# Side-chain replacements in a minibinder against a META domain protein

The target was a META domain-containing protein from Bacteroidota.

Target sequence: MKYITTIIVAFFLASCGAHMKNKQSINTSMNKKWELSAFGENKTSSNRPIYLDLSENGKVSGFVGCNRLMGTYVIESDNQIAFSQLGTTRMACGAKEMELEGQLLQLLSGTNSFTIENGKLNLSNGQSSAIFYEMSDNKIVNKYWKLTTLMGKEVEMADNQEREQYFILKSDHTITGFAGCNHFNGSYKLEEGNRIRFNENLAVTMKACLDGNNNESAFLKVFKMADNYTINGDVLKLNVGRRAPLAVFEAVYF

Starting binder sequence: MIQRFSFEVSGDPDDEEVDEAFDELIELFDEGRLTVDNDILVFDRLEDQDRFFGKYPSLGFRIVPN

Predicted starting complex, target first:
């Protein structure tokens, strides 16, 4: 009788201790800013980073497309999570931003499970999922970089150009942008000493372009050549070696 | 005394001021000094409420009846 009672008490204490240690490890891995990358296999795109900040005291905050978010979360096991008491600001934005926001809020409200591995957080409701990456704190990531100078010449928009040339680096290690006629995307790597590498072949949309002085080909070549950057406040330069900058950009805030 | 309010933005408020105000609300929420329920906000202490509304008088806050 005494041994049975002692075993039961020790078993409960061991179970309680293991649960607390596991919860602490999960909280440490979870307590970060998480930038939205995709819904399932469908990559998301936005000018401002969509993110969740999961604090160690069970609070969530962030930016969900158009509005700021706050609420609570509870980790119920090593793969179960629930969000509650979600509240947002009540601003109106364009249709694309509002659609992303609605989709994310609907997912969060129904979320019951998660996985976390190598800086990647997956939230799921059993039917759909959202994929997040640990949000980068690098000054050049998550900024809208408007092209201002290309190969030493100030950029002028062509008459038939829909919008300014730009790019954004995302925390999921992707680059997206507009080259003057076509959109482009690809991947990048950051290395110590302000070094940057882009994948050799960016994916570019195949719009029929008018003959143009939009400098699309020259702009895309910058990403093939660049191997480092310099940043001073809101001015970014992509460089190759120690020569004059290939391109100069200015940060734009929305 | 202590109001129930929503963070409604009306007119053309300064985006930087909106972000600063919401960052302050997030900080109070994180410290357990603000209650949030379906977009309705309540300060736990009158001093926090008076400071916040006094600091951001140009922002449109909707007072919500009980």
């Amino acid at each position: 009788m005494k041994y049975i009672t002692t075993i039961i008490v020790a078993f409960f204490l061991a179970s309680c201790g293991a649960h607390m240690k596991n919860k602490q490890s999960i909280n440490t891995s979870m307590n970060k800013k998480w930038e939205l990358s995709a819904f399932g296999e469908n990559k998301t795109s936005s000018n401002r980073p969509i993110y969740l900040d999961l604090s160690e005291n069970g609070k969530v905050s962030g930016f969900v497309g158009c509005n700021r978010l706050m609420g609570t979360y509870v980790i119920e096991s090593d793969n179960q999570i629930a969000f509650s008491q979600l509240g947002t600001t009540r601003m109106a934005c364009g249709a694309k931003e509002m659609e992303l926001e609605g989709q994310l809020l609907q997912l969060l409200s129904g979320t019951n499970s998660f996985t976390i591995e190598n800086g990647k957080l997956n939230l799921s409701n059993g039917q759909s999922s959202a994929i997040f990456y640990e949000m980068s704190d690098n000054k050049i990531v998550n900024k809208y970089w408007k092209l201002t100078t290309l190969m030493g010449k100030e950029v002028e928009m062509a008459d038939n150009q829909e919008r300014e040339q730009y790019f954004i680096l995302k925390s999921d290690h992707t680059i997206t942008g507009f080259a003057g006629c076509n959109h482009f995307n690809g991947s990048y790597k950051l290395e110590e000493g302000n070094r940057i590498r882009f994948n050799e072949n960016l994916a570019v949309t195949m719009k029929a372009c008018l003959d143009g002085n939009n400098n699309e080909s020259a702009f895309l070549k910058v990403f093939k050549m660049a191997d480092n950057y310099t940043i001073n406040g809101d001015v970014l330069k992509l460089n190759v070696g120690r020569r004059a900058p290939l391109a100069v950009f200015e940060a734009v805030y929305f | 005394m202590i109001q129930r309010f929503s963070f409604e933005v009306s007119g053309d408020p300064d985006d930087e001021e909106v972000d600063e105000a919401f960052d302050e609300l997030i900080e109070l929420f994180d410290e357990g000094r603000l209650t949030v329920d379906n977009d309705i906000l309540v300060f736990d202490r009158l001093e926090d409420q008076d400071r916040f509304f006094g600091k951001y008088p140009s922002l449109g806050f909707r007072i919500v009846p009980n």

All structures and outcomes below were predicted by computer, and none was measured in an experiment.

## Design 1: D39S

Asp39, in a binder loop, hydrogen-bonded to the backbone of target Thr88. Replacing it with serine gave a predicted gain in binding, and this design became the template for further replacements. Ser39 kept that bond and added another to Thr88, while it and binder Asn38 both formed backbone bonds with target Leu86. A small, neutral side chain probably let the loop settle closer.

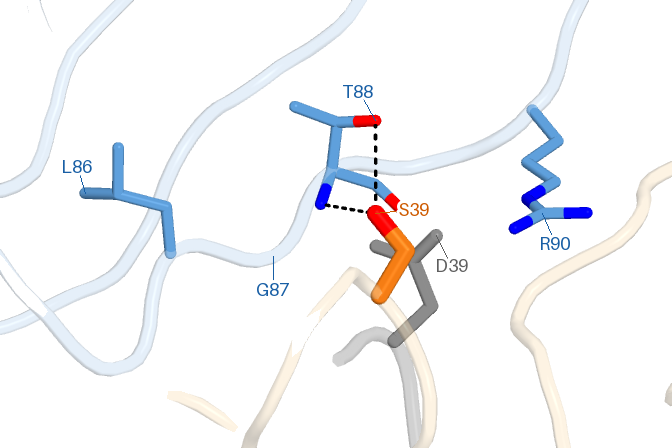
D39S beside target Leu86, Gly87, Thr88 and Arg90, with the old side chain gray, the new one orange and target residues blue. Dashes in these pictures mark polar contacts in a single prediction; some don't hold up in repeat predictions, and the text doesn't count them.

## Design 2: F29Y

On the binder's first helix, Phe29 lay against target Lys59, Met70, Gly71 and Thr72. With tyrosine there, predicted binding was much weaker, so the template stood. No reliable bound arrangement emerged, but the site may have lacked room or a partner for the added hydroxyl.

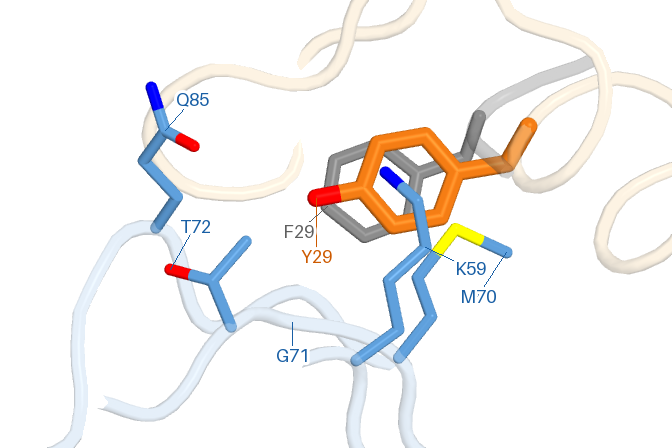
F29Y with target Lys59, Met70, Gly71 and Thr72.

## Design 3: I26E

Binder Ile26, a turn earlier on the helix, touched target Met70. Glutamate left predicted binding about the same and was not kept. It still reached Met70 and added a salt bridge to target Arg68, whose benefit may have been offset by the cost of stripping water from the charges.

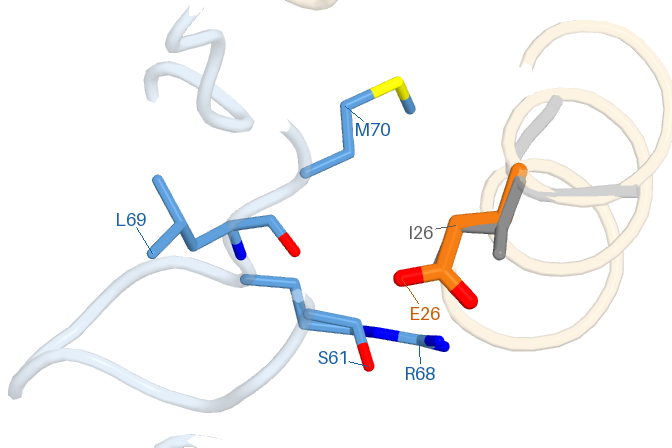
I26E with target Ser61, Arg68, Leu69 and Met70.

## Design 4: D23Q and N38F

The binder's helical Asp23 formed a salt bridge with target Arg68, and its loop residue Asn38 bonded backbone to backbone with target Leu86. Replacing both made little predicted difference, and the template stayed.

Gln23 had no lasting contact, though binder Asp15 now paired with Arg68. The Phe38 backbone bonded to target Leu86 and Thr88, while binder Ser39 lost bonds to both. Contacts seem mostly to have been traded.

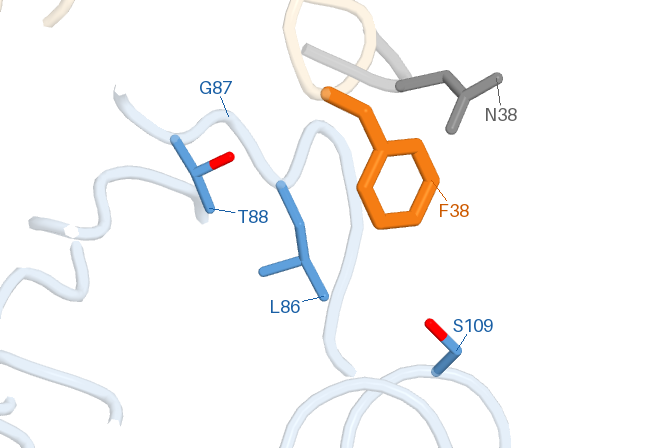
N38F with target Leu86, Gly87, Thr88 and Ser109.

## Design 5: L41F

Leu41, on the binder's third strand, rested against target Met70. Phenylalanine produced a large predicted gain and joined the template. The ring touched both Met70 and Gly87 of the target, and binder Phe22 and Val36 gained contacts with target Thr88 and Gln85, respectively. Because glycine has no side chain, it likely left a space that the ring filled better than leucine.

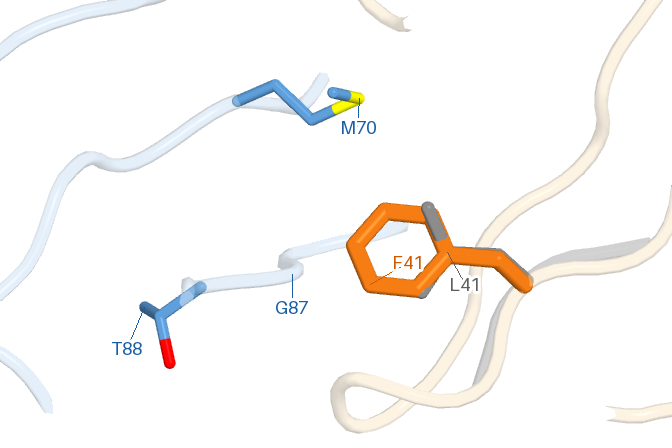
L41F with target Met70, Gly87 and Thr88.

## Design 6: F29W

Tryptophan replaced binder Phe29, which covered target Lys59 and Met70 through Thr72. The predicted loss was large, and phenylalanine stayed. Trp29 retained those neighbors and added a backbone hydrogen bond with Lys59, but binder Phe22, Val36 and Asn38 lost contacts along the target's Gln85 to Thr88 stretch. The bulkier ring may have shifted the whole binder.

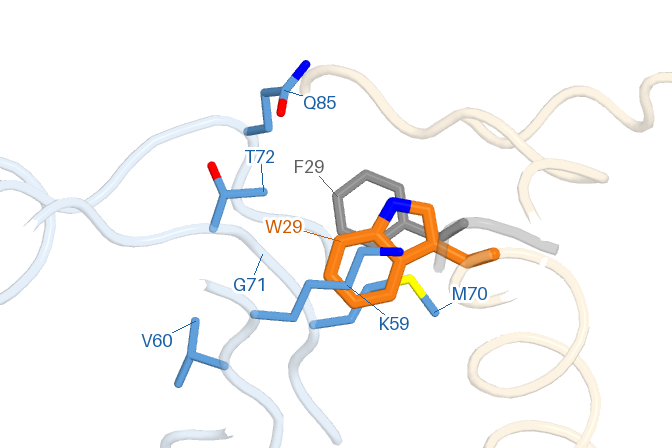
F29W with target Lys59, Val60, Met70, Gly71 and Thr72.

## Design 7: F7L

Phe7, on the binder's first strand, leaned on target Thr89 and shared a backbone hydrogen bond with target Arg90. Predicted binding was weaker with leucine, which was dropped. Both interactions survived, so the contacts did not explain the loss. A flat ring may simply cover Thr89 more fully.

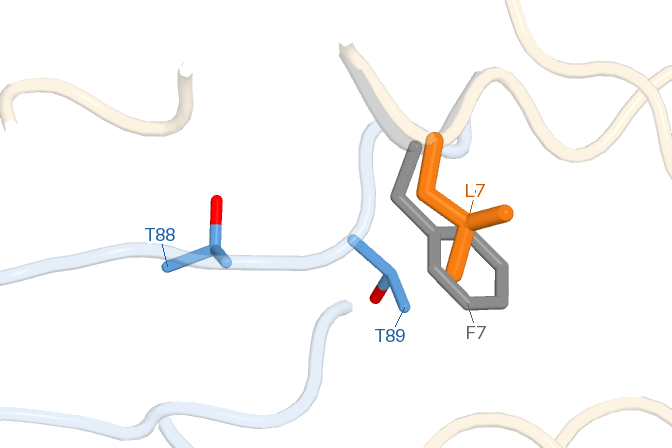
F7L with target Thr88 and Thr89.

## Design 8: F22M and D23E

From the binder helix, Phe22 reached target Arg68, Leu69, Met70, Thr88 and Thr89, while Asp23 paired with Arg68. Together the replacements caused a large predicted loss and were set aside.

Met22 missed Thr88, Glu23 only grazed Arg68, and binder Phe41 lost target Gly87. A flexible chain probably filled the ring's space poorly, although this design did not separate the two replacements.

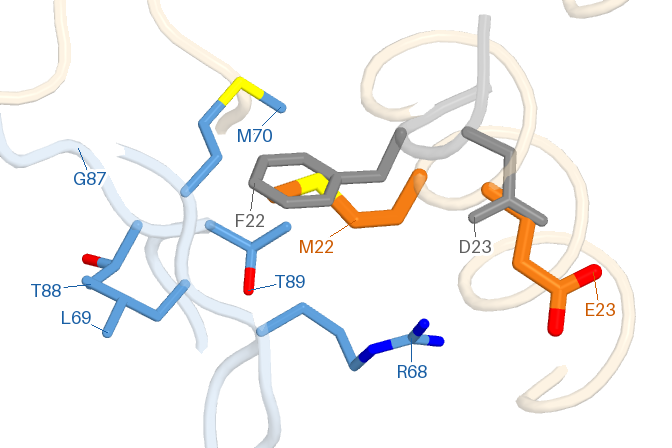
F22M and D23E with target Arg68 to Met70 and Gly87 to Thr89.

## Design 9: D23S

Here binder Asp23, the salt-bridge partner of target Arg68, was replaced alone. Predicted binding was essentially unchanged, and the template kept aspartate. Ser23 made no persistent contact, but binder Asp15 and Val18 engaged Arg68, suggesting that the arginine could readily switch partners.

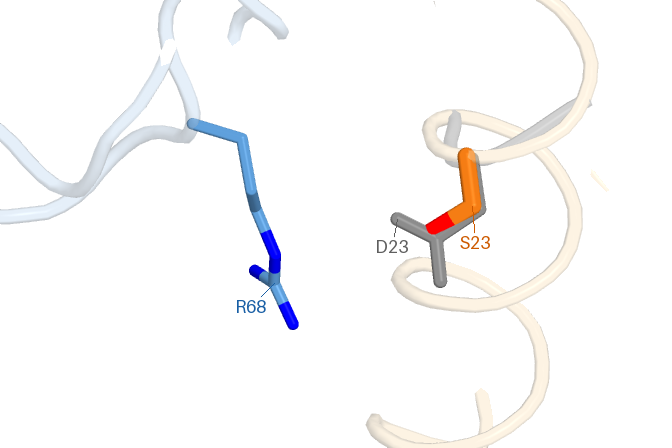
D23S with target Arg68.

## Design 10: F7W and D19I

Binder Phe7 met target Thr89 and Arg90, and Asp19 on the binder helix formed another salt bridge with target Arg68. The pair of replacements made predicted binding much weaker, and neither was kept.

Trp7 held the old contacts, whereas Ile19 hardly reached Arg68. Binder Phe22 lost target Thr88, and binder Phe41 lost target Gly87. Added bulk at either position could have unseated these rings.

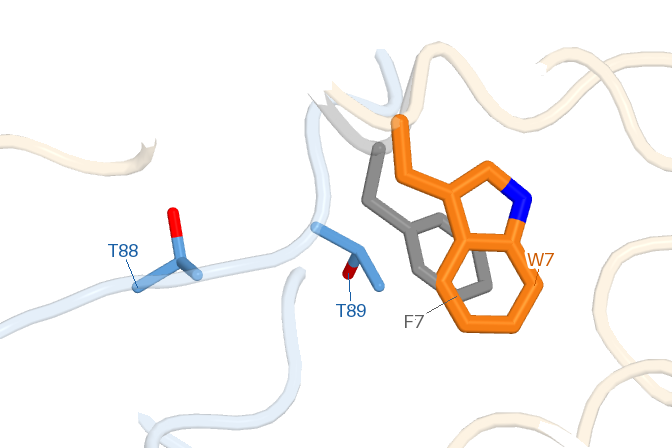
F7W with target Thr88 and Thr89.

## Design 11: F41E

Binder Phe41 spanned target Met70 and Gly87. A large predicted loss followed its replacement with glutamate, so the ring remained. The binder could not be placed with confidence, plausibly because a charge was poorly tolerated against this nonpolar patch.

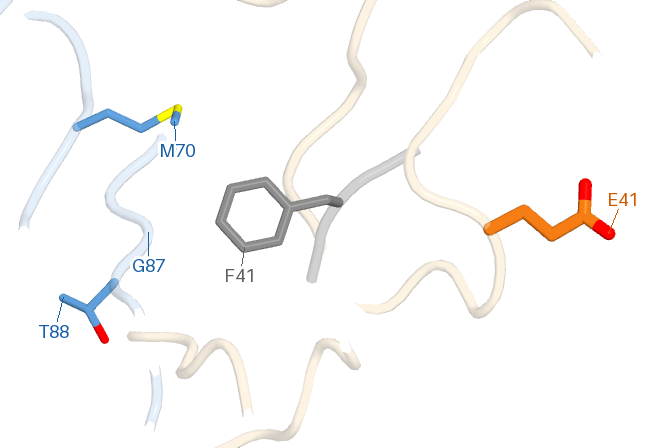
F41E overlaid on the template's pose, with target Met70, Gly87 and Thr88.

## Design 12: D15L and D19A

In the binder's first helix, Asp15 had no consistent target contact, while Asp19 paired with target Arg68. Predicted binding was stronger with both replaced, making this the new template.

Leu15 just brushed target Met91, and Ala19 had a backbone hydrogen bond with Arg68. These modest contacts explained little. Leucine and alanine both favor helices more than aspartate does, and removing charges may have eased repulsion in this acidic segment, but neither replacement could be credited alone.

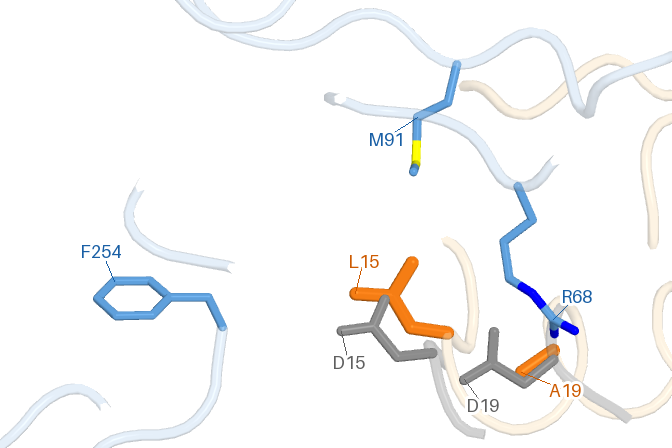
D15L and D19A with target Arg68, Met91 and Phe254.

## Design 13: F22M and R62Y

Binder Phe22 bridged the target's Arg68 to Met70 strand and its loop residues Thr88 and Thr89. Arg62, on the binder's fourth strand, sat near the similarly charged target Arg90. The result was a large predicted loss, leaving the template unchanged.

Tyr62 removed that like-charge pairing but found no stable partner, and Met22 lacked the Leu69 and Thr88 contacts. F22M was shared with design 8, making it the likelier cause, though it was not isolated.

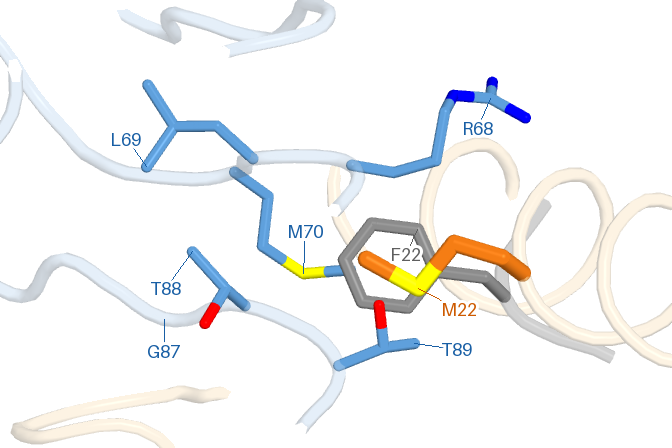
F22M with target Arg68 to Met70 and Gly87 to Thr89.

## Design 14: D23V and V36Q

Binder Asp23 paired with target Arg68, and Val36, on the binder's second strand, touched target Met70 and Gln85. Predicted binding became much weaker, and both replacements were discarded.

Val23 lost hold of the target. Gln36 hydrogen-bonded to the backbones of Met70 and Gln85, but binder Asn38 and Ser39 lost their bonds to target Leu86. The longer polar chain may have displaced that loop, and valine's low helix preference could also have contributed.

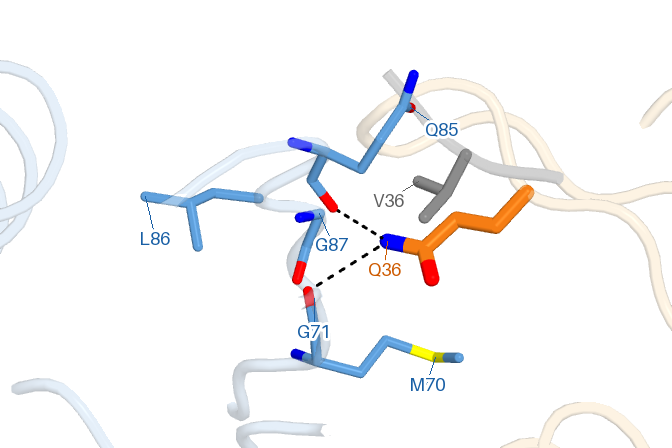
V36Q with target Met70, Gly71, Gln85, Leu86 and Gly87.

## Design 15: A19D and S39N

Binder Ala19 had a backbone bond with target Arg68, and binder Ser39 bonded to target Leu86 and Thr88. The replacements brought no clear predicted gain or loss and were not adopted. Asp19 restored the salt bridge, while Asn39 preserved the loop's bonds and also touched target Arg90. Either neutral polar residue seemed able to support the loop, although opposing effects could have cancelled.

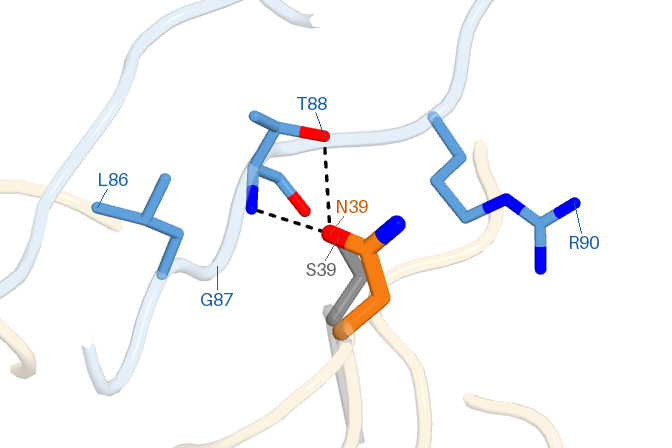
S39N with target Leu86, Gly87, Thr88 and Arg90.

## Design 16: L25F and F29S

On the binder helix, Leu25 only skimmed target Met70, while Phe29 covered target Lys59 and Met70 through Thr72. This combination gave a predicted loss, and the template held. Phe25 now rested on Met70, and Ser29 hydrogen-bonded to Lys59 but gave up the ring's packing. The new ring probably compensated only partly for the old one.

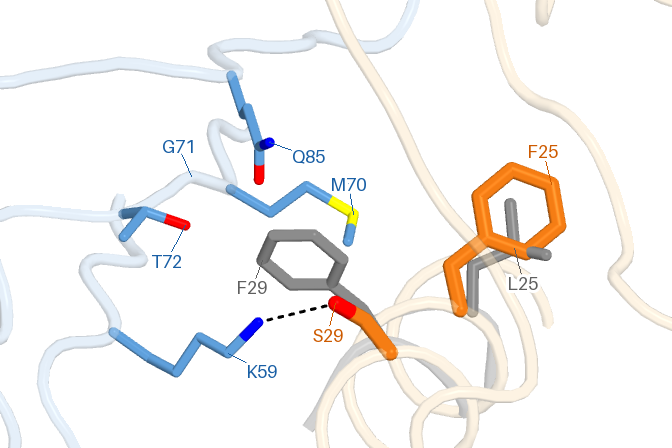
L25F and F29S with target Lys59, Met70, Gly71 and Thr72.

## Design 17: F22I

Binder Phe22, which contacted target Arg68 to Met70 plus Thr88 and Thr89, was replaced alone. Isoleucine made predicted binding far weaker and was rejected. It reached only Arg68 and Thr89, and binder Val9 lost its backbone bond with target Arg90. A short, branched side chain apparently could not fill the site, despite being hydrophobic.

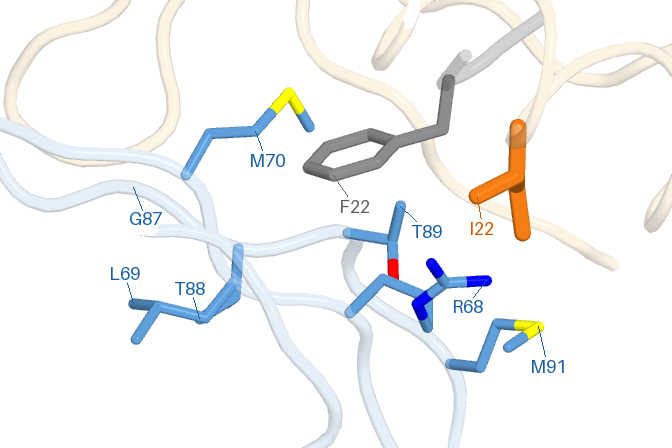
F22I with target Arg68 to Met70, Gly87 to Thr89, and Met91.

## The final template and the target's preferences

Design 12 ranked best overall. It carried D15L, D19A, D39S and L41F, and its predicted binding was much stronger than that of the starting binder, with a confidently modelled interface.

Final binder sequence: MIQRFSFEVSGDPDLEEVAEAFDELIELFDEGRLTVDNSIFVFDRLEDQDRFFGKYPSLGFRIVPN

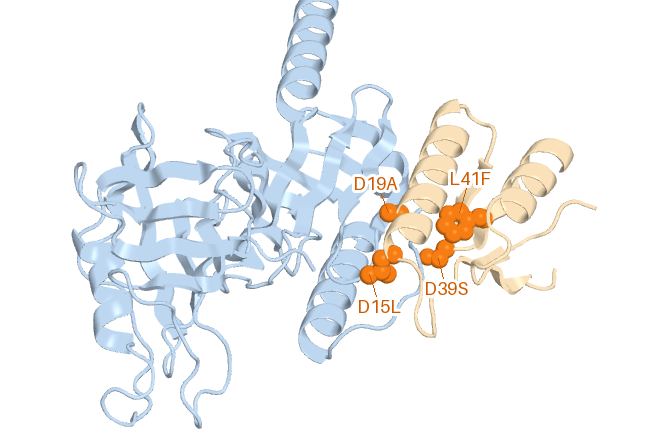
The final complex, with the target pale blue, the binder pale orange and side chains that differ from the start as orange spheres.

The predictions favored phenylalanine at binder positions 22, 29 and 41, around target Met70, and at position 7, against target Thr89. Fit appeared to matter as much as hydrophobicity: leucine at 7 or 41, isoleucine at 22, and tyrosine or tryptophan at 29 all fared worse. A small, neutral hydrogen-bonding residue suited binder position 39, beside target Leu86 and Thr88. Paired replacements also pointed, less firmly, to a compact nonpolar residue at 36 and to leucine at 15 with alanine at 19.

Salt bridges to target Arg68 looked interchangeable, and adding one brought no clear predicted benefit. The predictions argued against putting a negative charge at binder position 41, resizing the phenylalanine rings, or giving up their packing for a hydrogen bond.